# Nanobody mutations against a Burkholderiales PqqD family peptide chaperone

Target, an HPr-rel-A system PqqD family peptide chaperone (possibly one domain of it): MNRWQLTPGHDLRLRFWGESCVLHHRASNETHRLAAGAGQLLEHLRDAGPQTSEQLAAQFDDLAPHEAEALLEQLRPLLLVERCP

Starting nanobody: EVQLQESGGGLVQAGGSLRLSCAASGRTSSIALIGWFRQAPGKEREFVAEIGWRGGDTYYADSVKGRFTISRDNAKNTVYLQMNSLKPEDTAVYYCAAMGSFGPSYTYWGQGTQVTVSS

The two are predicted to dock like this:
Amino acid sequence: MNRWQLTPGHDLRLRFWGESCVLHHRASNETHRLAAGAGQLLEHLRDAGPQTSEQLAAQFDDLAPHEAEALLEQLRPLLLVERCP
Amino acid sequence: EVQLQESGGGLVQAGGSLRLSCAASGRTSSIALIGWFRQAPGKEREFVAEIGWRGGDTYYADSVKGRFTISRDNAKNTVYLQMNSLKPEDTAVYYCAAMGSFGPSYTYWGQGTQVTVSS
Repeated sequence: MNRWQLTPGHDLRLRFWGESCVLHHRASNETHRLAAGAGQLLEHLRDAGPQTSEQLAAQFDDLAPHEAEALLEQLRPLLLVERCP
Repeated sequence: EVQLQESGGGLVQAGGSLRLSCAASGRTSSIALIGWFRQAPGKEREFVAEIGWRGGDTYYADSVKGRFTISRDNAKNTVYLQMNSLKPEDTAVYYCAAMGSFGPSYTYWGQGTQVTVSS
């Protein structure tokens, strides 16, 4: 199965601010400003563990599996998420 | 799809004011954040200000804090940038941009409007 997970060492610090989310990725020592929905998706991965794009899409209104896959691919270069081995 | 249309740019003397407008159309329910970037000749595009599409929370670059104010009119699907105490270094093409509800980045962009501040 094509599952996604937070990059190992996922000590993410998330702060929600209206429609935005600020996160600090401890492993990379980088700070990112995202839409709140992206932060909520990362929070779900932190809490639930590895998930497929279909499982993630089921958790959020107005998010199709292919949209979830596309969003995760955008997060992968930021070292926030990865595909499971 | 989201379309963004800027207006209000122009030539103004240092110390003056301008108000930029950004009208959003299309699938605007998918917007979470909307804001302004600027790009001076030979420089990288830089963040100026942003506002939540539904909420009122704002965020400003340090270089414009206290001089620029971002606001929105929900009835008109329009966001404004009030620029006061303008300086020659504020000269740039100003772009409206929007981030979708799950976006990790700004993906919708306007065509840009020129702001020129003369000394």

The site on the target comprised strand residues W17, S20 and R33 to A35, helical residues A36 to A38, E67, L71, Q74, L75 and L78, and loop residues E19 and F60 to L63. The nanobody's CDR2 lay against target E19 and R33, while CDR3 made backbone hydrogen bonds to target A35 and G37 and packed against nearby leucines. Numbering is sequential along each chain and follows no antibody scheme.

Every structure and binding outcome here came from prediction, and none was measured. Each step mutated the incumbent, the best design up to that point, and was judged against it.

## Step 1: E50Y and D57V

These two CDR2 mutations were predicted to be strongly deleterious. E50 had formed a salt bridge with target R33, and D57 had hydrogen-bonded to the backbone of target G18. The variant could not be placed reliably on the target. Losing the carboxylates plausibly mattered, but their effects were not separated.

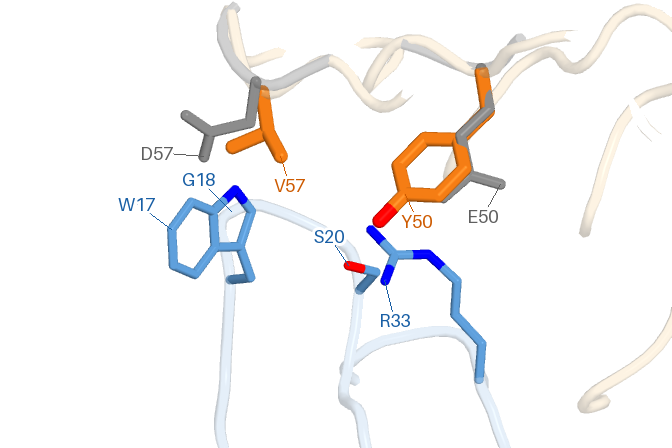
E50Y and D57V laid onto the earlier pose near target G18 and R33, with old side chains gray, new ones orange and target residues blue. Only one of the repeated predictions is pictured each time, with dashes for its possible hydrogen bonds; the discussion ignores those that don't recur across predictions.

## Step 2: A32V and L33P

This CDR1 pair was also predicted to be strongly deleterious. A32 had only grazed target E19 and A35, while binder L33 had rested against target E19 and S20. No trustworthy pose emerged. Valine adds bulk and proline restricts the backbone, so either could have disturbed the loop.

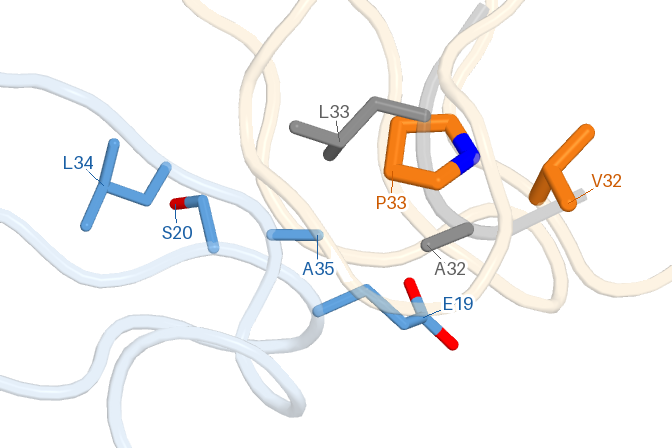
A32V and L33P laid onto the earlier pose near target E19, S20 and A35.

## Step 3: S101K and G103S

Together, these CDR3 mutations were predicted to be beneficial, and both were carried forward. K101 kept the backbone hydrogen bond to target G37, added one to A38 and formed a salt bridge with D62. S103 retained the glycine's backbone bond to target A35, while binder R54 lost its bond to target E19. The new charge pair is an appealing explanation, but neither mutation was tested alone.

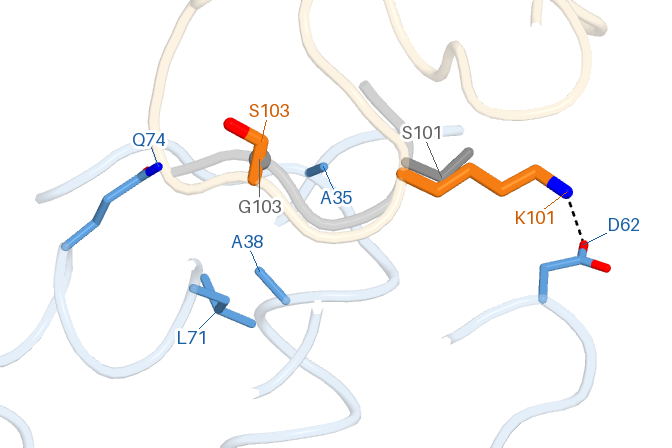
S101K and G103S with target A35, A38 and D62.

## Step 4: T107G

T107G, in CDR3, was predicted to be beneficial and joined the incumbent. Neither residue touched the target consistently, so contacts did not explain the gain. Glycine may have let the loop settle differently.

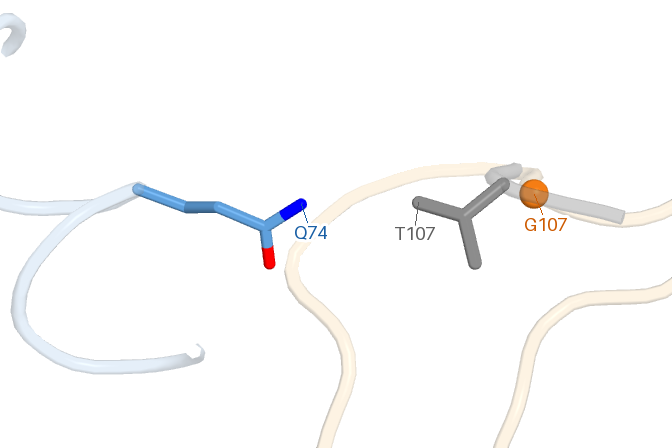
T107G with target Q74.

## Step 5: L33E and P104S

The prediction for this pair was deleterious. In CDR1, binder E33 traded packing on target E19 for a hydrogen bond to S20 and a salt bridge with target R33. In CDR3, P104 had packed against target L71, Q74 and L75, whereas serine only hydrogen-bonded to Q74. Binder R27 and S29 gained bonds to target D62, and M99 left target L34. The added polar contacts apparently failed to repay the lost packing, though neither mutation was isolated.

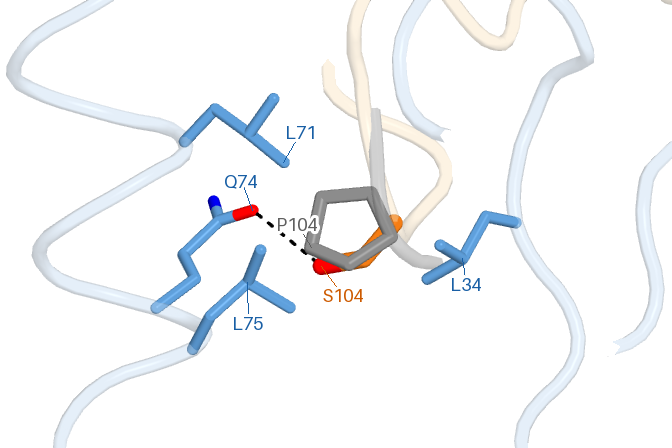
P104S with target L71, Q74 and L75.

## Step 6: R27K

R27K, in CDR1, was predicted to be neutral, and arginine stayed. The incumbent's R27 formed a salt bridge with target E67, while lysine found no lasting partner. Binder R54 gained packing and a backbone bond at target E19, so the bridge was either dispensable or compensated.

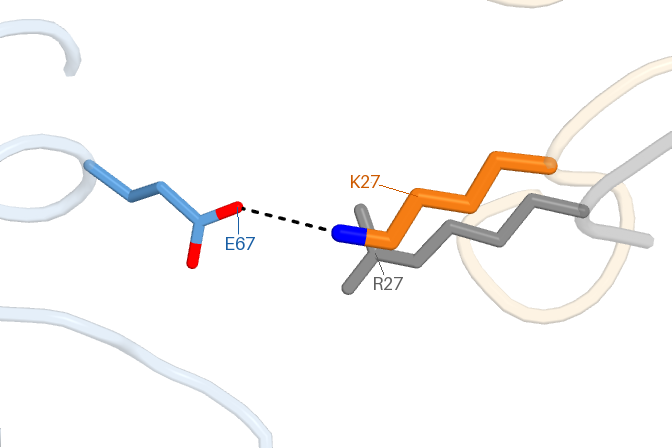
R27K with target E67.

## Step 7: K101G and S103I

A strongly deleterious effect was predicted for these CDR3 mutations. K101 and S103 had held the backbone of target G37 and A35, but the variant had no dependable pose. Glycine removed the charge that paired with target D62, and the branched isoleucine may have crowded the backbone pairing.

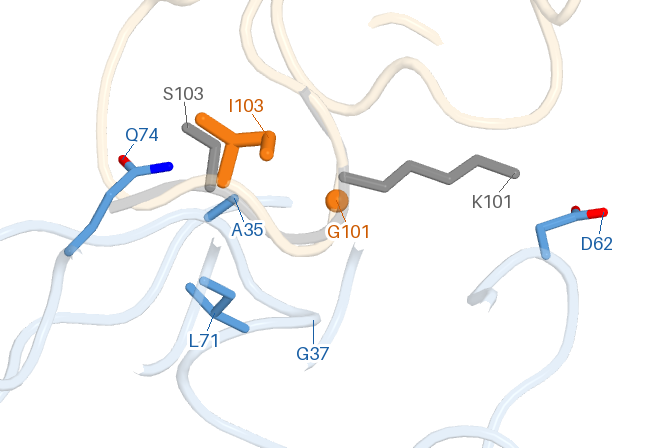
K101G and S103I with target A35, G37 and D62.

## Step 8: K101S and S103I

This combination was likewise predicted to be strongly deleterious. The bridge to target D62 was again removed, and the pose was again uncertain. Serine at 101 had supported a backbone bond to target G37 in the starting design, which cast suspicion on I103 without proving it responsible.

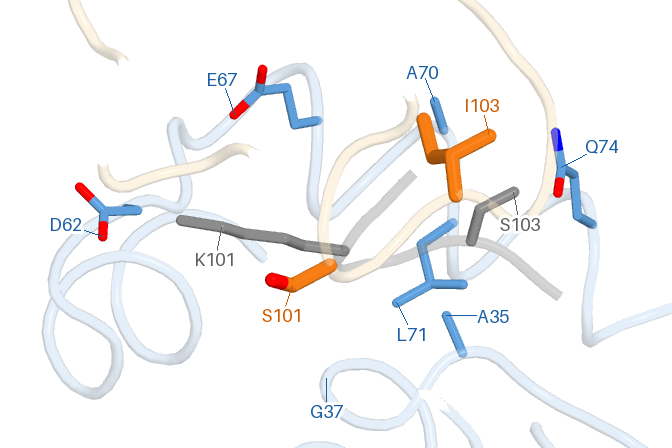
K101S and S103I with target A35, G37 and D62.

## Step 9: E50R and Y59T

These CDR2 mutations were predicted to be deleterious. R50 still packed against target R33, but put a positive charge beside it where there had been a salt bridge. T59 lost the tyrosine's marginal contact with the same arginine. Repulsion was the likelier cause, although the two changes came together.

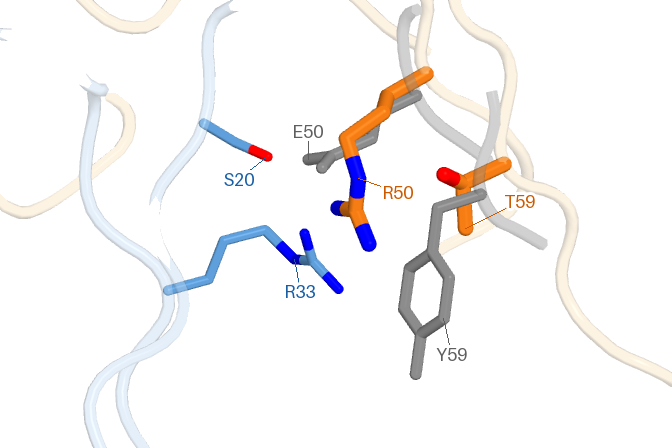
E50R and Y59T with target S20 and R33.

## Step 10: F102Q

On its own, F102Q was predicted to be strongly deleterious. The CDR3 phenylalanine had packed against target G37, F60 and L63. Glutamine kept G37 and touched L71 but lost the other two, and new backbone bonds from binder R54 and G55 to target E19 did not rescue it. A polar amide was probably a poor substitute for a ring on this hydrophobic surface.

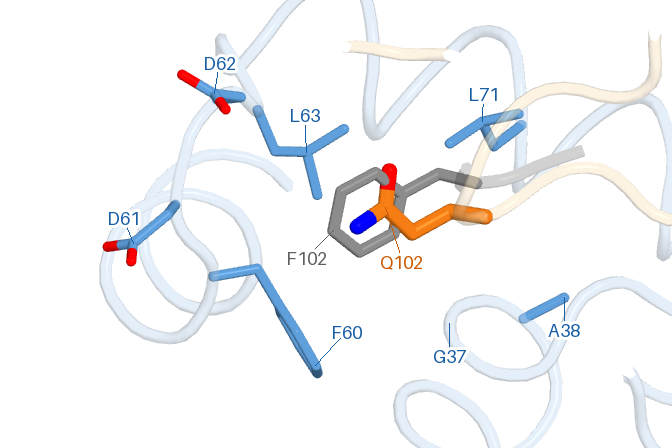
F102Q with target G37, F60, L63 and L71.

## Step 11: G100R

G100R, in CDR3, came out neutral in the prediction and was not kept. Glycine had only brushed target A35, whereas arginine formed a salt bridge with target E67. Binder W53 and R54 also gained backbone bonds to target E19. The cost of desolvating and ordering a long charged side chain may have cancelled these gains.

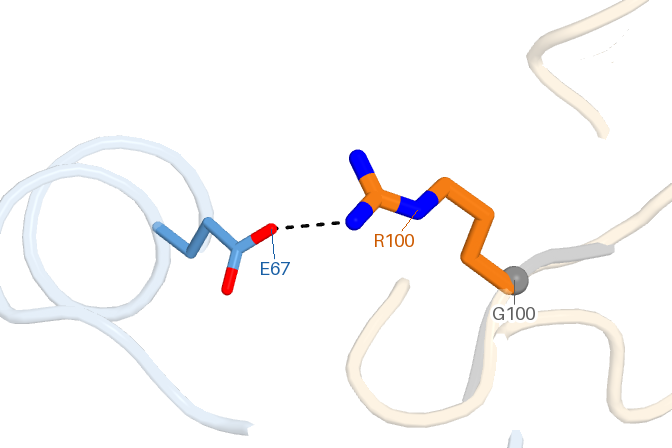
G100R with target E67.

## Step 12: S103Y

S103Y was predicted to be deleterious. Tyrosine preserved the CDR3 backbone bond to target A35 and packed against L71 and Q74, but binder P104 lost its own contact with L71. The ring seemed to compete with its neighbor. With the isoleucine variants, this suggested that position 103 suited a small residue.

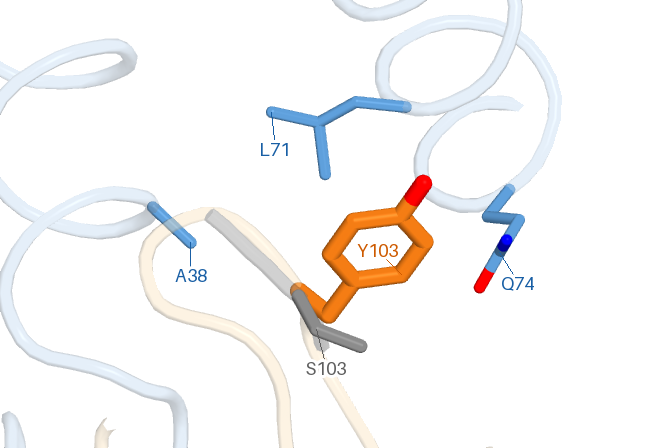
S103Y with target L71 and Q74.

## Step 13: P104F

The predicted effect of P104F was neutral, so proline remained. Phenylalanine kept target L75 and reached H32, L34 and L78, but gave up L71 and Q74. Binder R54 also gained packing on target E19. The ring appeared to exchange one part of the patch for another.

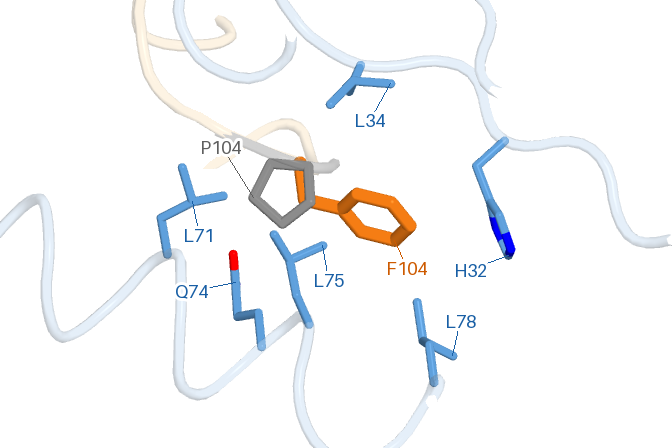
P104F with target H32, L34, L71, Q74, L75 and L78.

## Step 14: P104I

P104I was predicted to be beneficial and entered the incumbent. Isoleucine retained target Q74 and L75 and gained L34 in place of L71. Elsewhere, binder M99 left target L34, R27 bonded to the backbone of target D62, and R54 packed on target E19. A branched aliphatic side chain plausibly fitted among the leucines better than either ring.

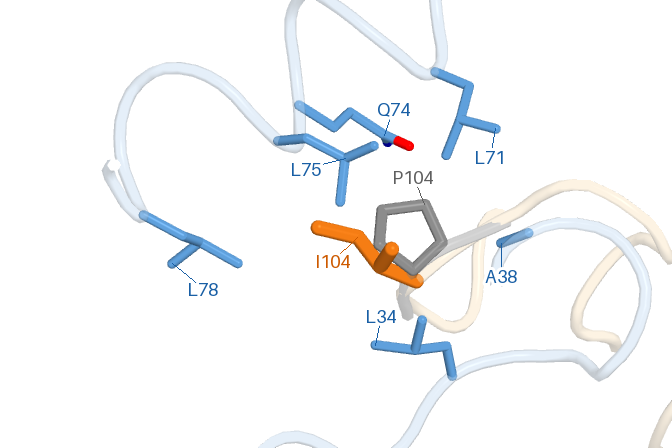
P104I with target L34, L71, Q74 and L75.

## Step 15: A32F

This CDR1 mutation was predicted to be strongly deleterious. Where alanine had made only glancing contact, phenylalanine pressed against target E19 and A36. Binder G55 gained a backbone bond to target E19 and K101 packed on target G37, but R27 lost target D62 and E67, and R54 lost its packing on E19. The bulk probably shifted the surrounding loops, consistent with the earlier result for the pair containing A32V.

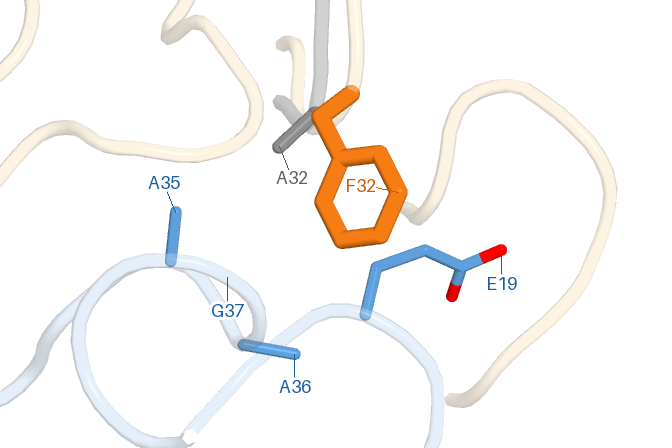
A32F with target E19, A35 and A36.

## Step 16: I104L

A beneficial effect was predicted for I104L, and it was carried forward. Leucine kept target L34, Q74 and L75 and recovered L71. Since the two residues are isomers, the gain probably came from shape, with leucine branching farther from the backbone and spanning the patch more fully.

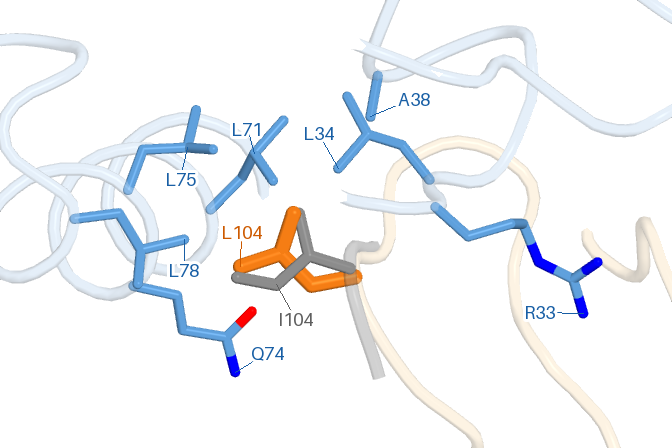
I104L with target L34, L71, Q74 and L75.

## Step 17: D57T

D57T, in CDR2, was predicted to be neutral and was not adopted. By this stage aspartate only skimmed target W17, and threonine made no stable contact. This tolerance hinted that E50Y had been the costlier mutation in step 1, though the background and substitution differed.

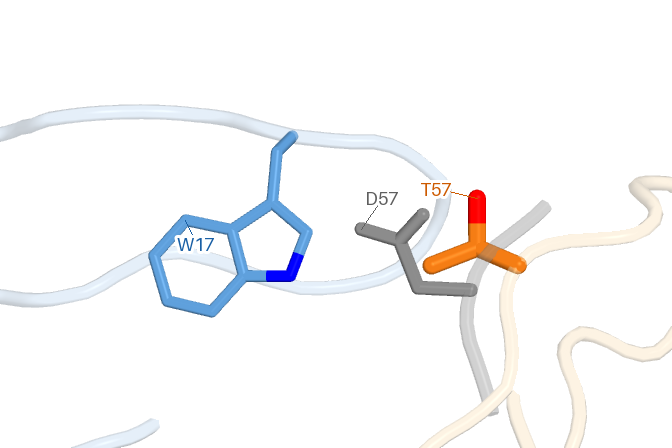
D57T with target W17.

## Step 18: M99E and S105T

This CDR3 pair was predicted to be strongly deleterious. E99 kept the methionine's packing on target A35 and added a hydrogen bond to its backbone and a salt bridge with target R33. Neither residue at 105 engaged the target steadily. The contacts did not explain the loss; partly burying a charge close to binder E50 was one possibility, but S105T could not be excluded.

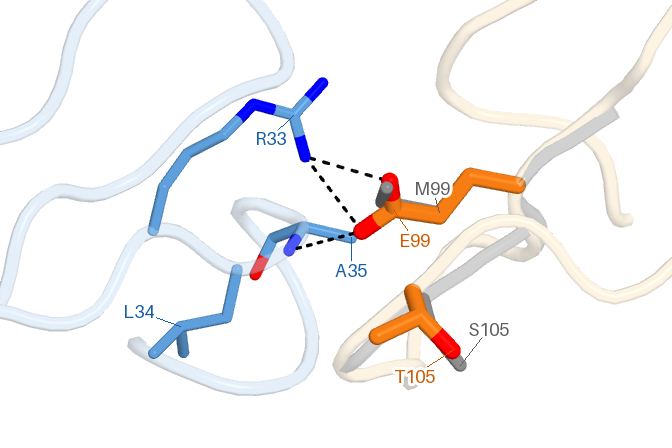
M99E and S105T with target R33, L34 and A35.

## The resulting design

The best design came from step 16 and carried S101K, G103S, P104L and T107G. It was predicted to be a large improvement on the start, with a confidently modelled interface.

Final nanobody: EVQLQESGGGLVQAGGSLRLSCAASGRTSSIALIGWFRQAPGKEREFVAEIGWRGGDTYYADSVKGRFTISRDNAKNTVYLQMNSLKPEDTAVYYCAAMGKFSLSYGYWGQGTQVTVSS

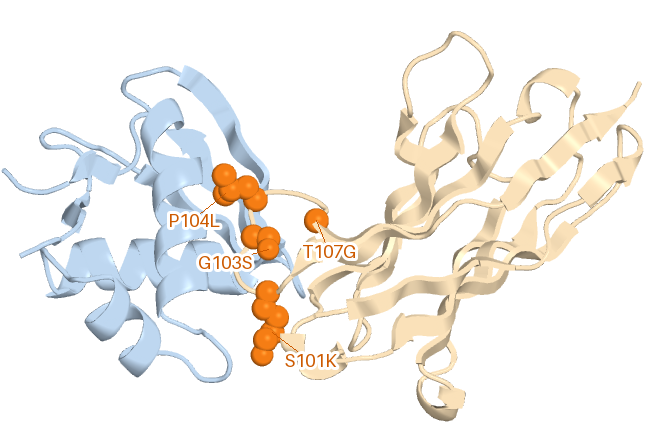
The final complex, with the target pale blue, the binder pale orange and side chains that differ from the start as orange spheres.

## What the target wants

The predictions favored an interface centered on binder positions 101 to 104, with backbone hydrogen bonds to target A35, G37 and A38. Position 102 was best as phenylalanine, against target F60 and L63. Position 104 favored an aliphatic residue, leucine above all, against target L34, L71, Q74 and L75. Lysine at 101, paired with target D62, and a small serine at 103 were favored together. Glycine at 107 helped for reasons the contacts did not reveal.

Around this core, the favored design kept E50 opposite target R33, a small alanine at 32, and hydrophobic L33 and M99 against target E19 and A35, respectively. Binder R27 and S29 engaged target D62, and R54 paired with target E19. Positions 27, 57 and 100 each tolerated the one substitution tried alone.

The predictions argued against bulk at 32 or 103 and a polar replacement at 102, and less directly against a positive charge facing target R33. Extra salt bridges were no guarantee of progress: those introduced at binder positions 33, 99 and 100 all came in variants predicted to be neutral or deleterious.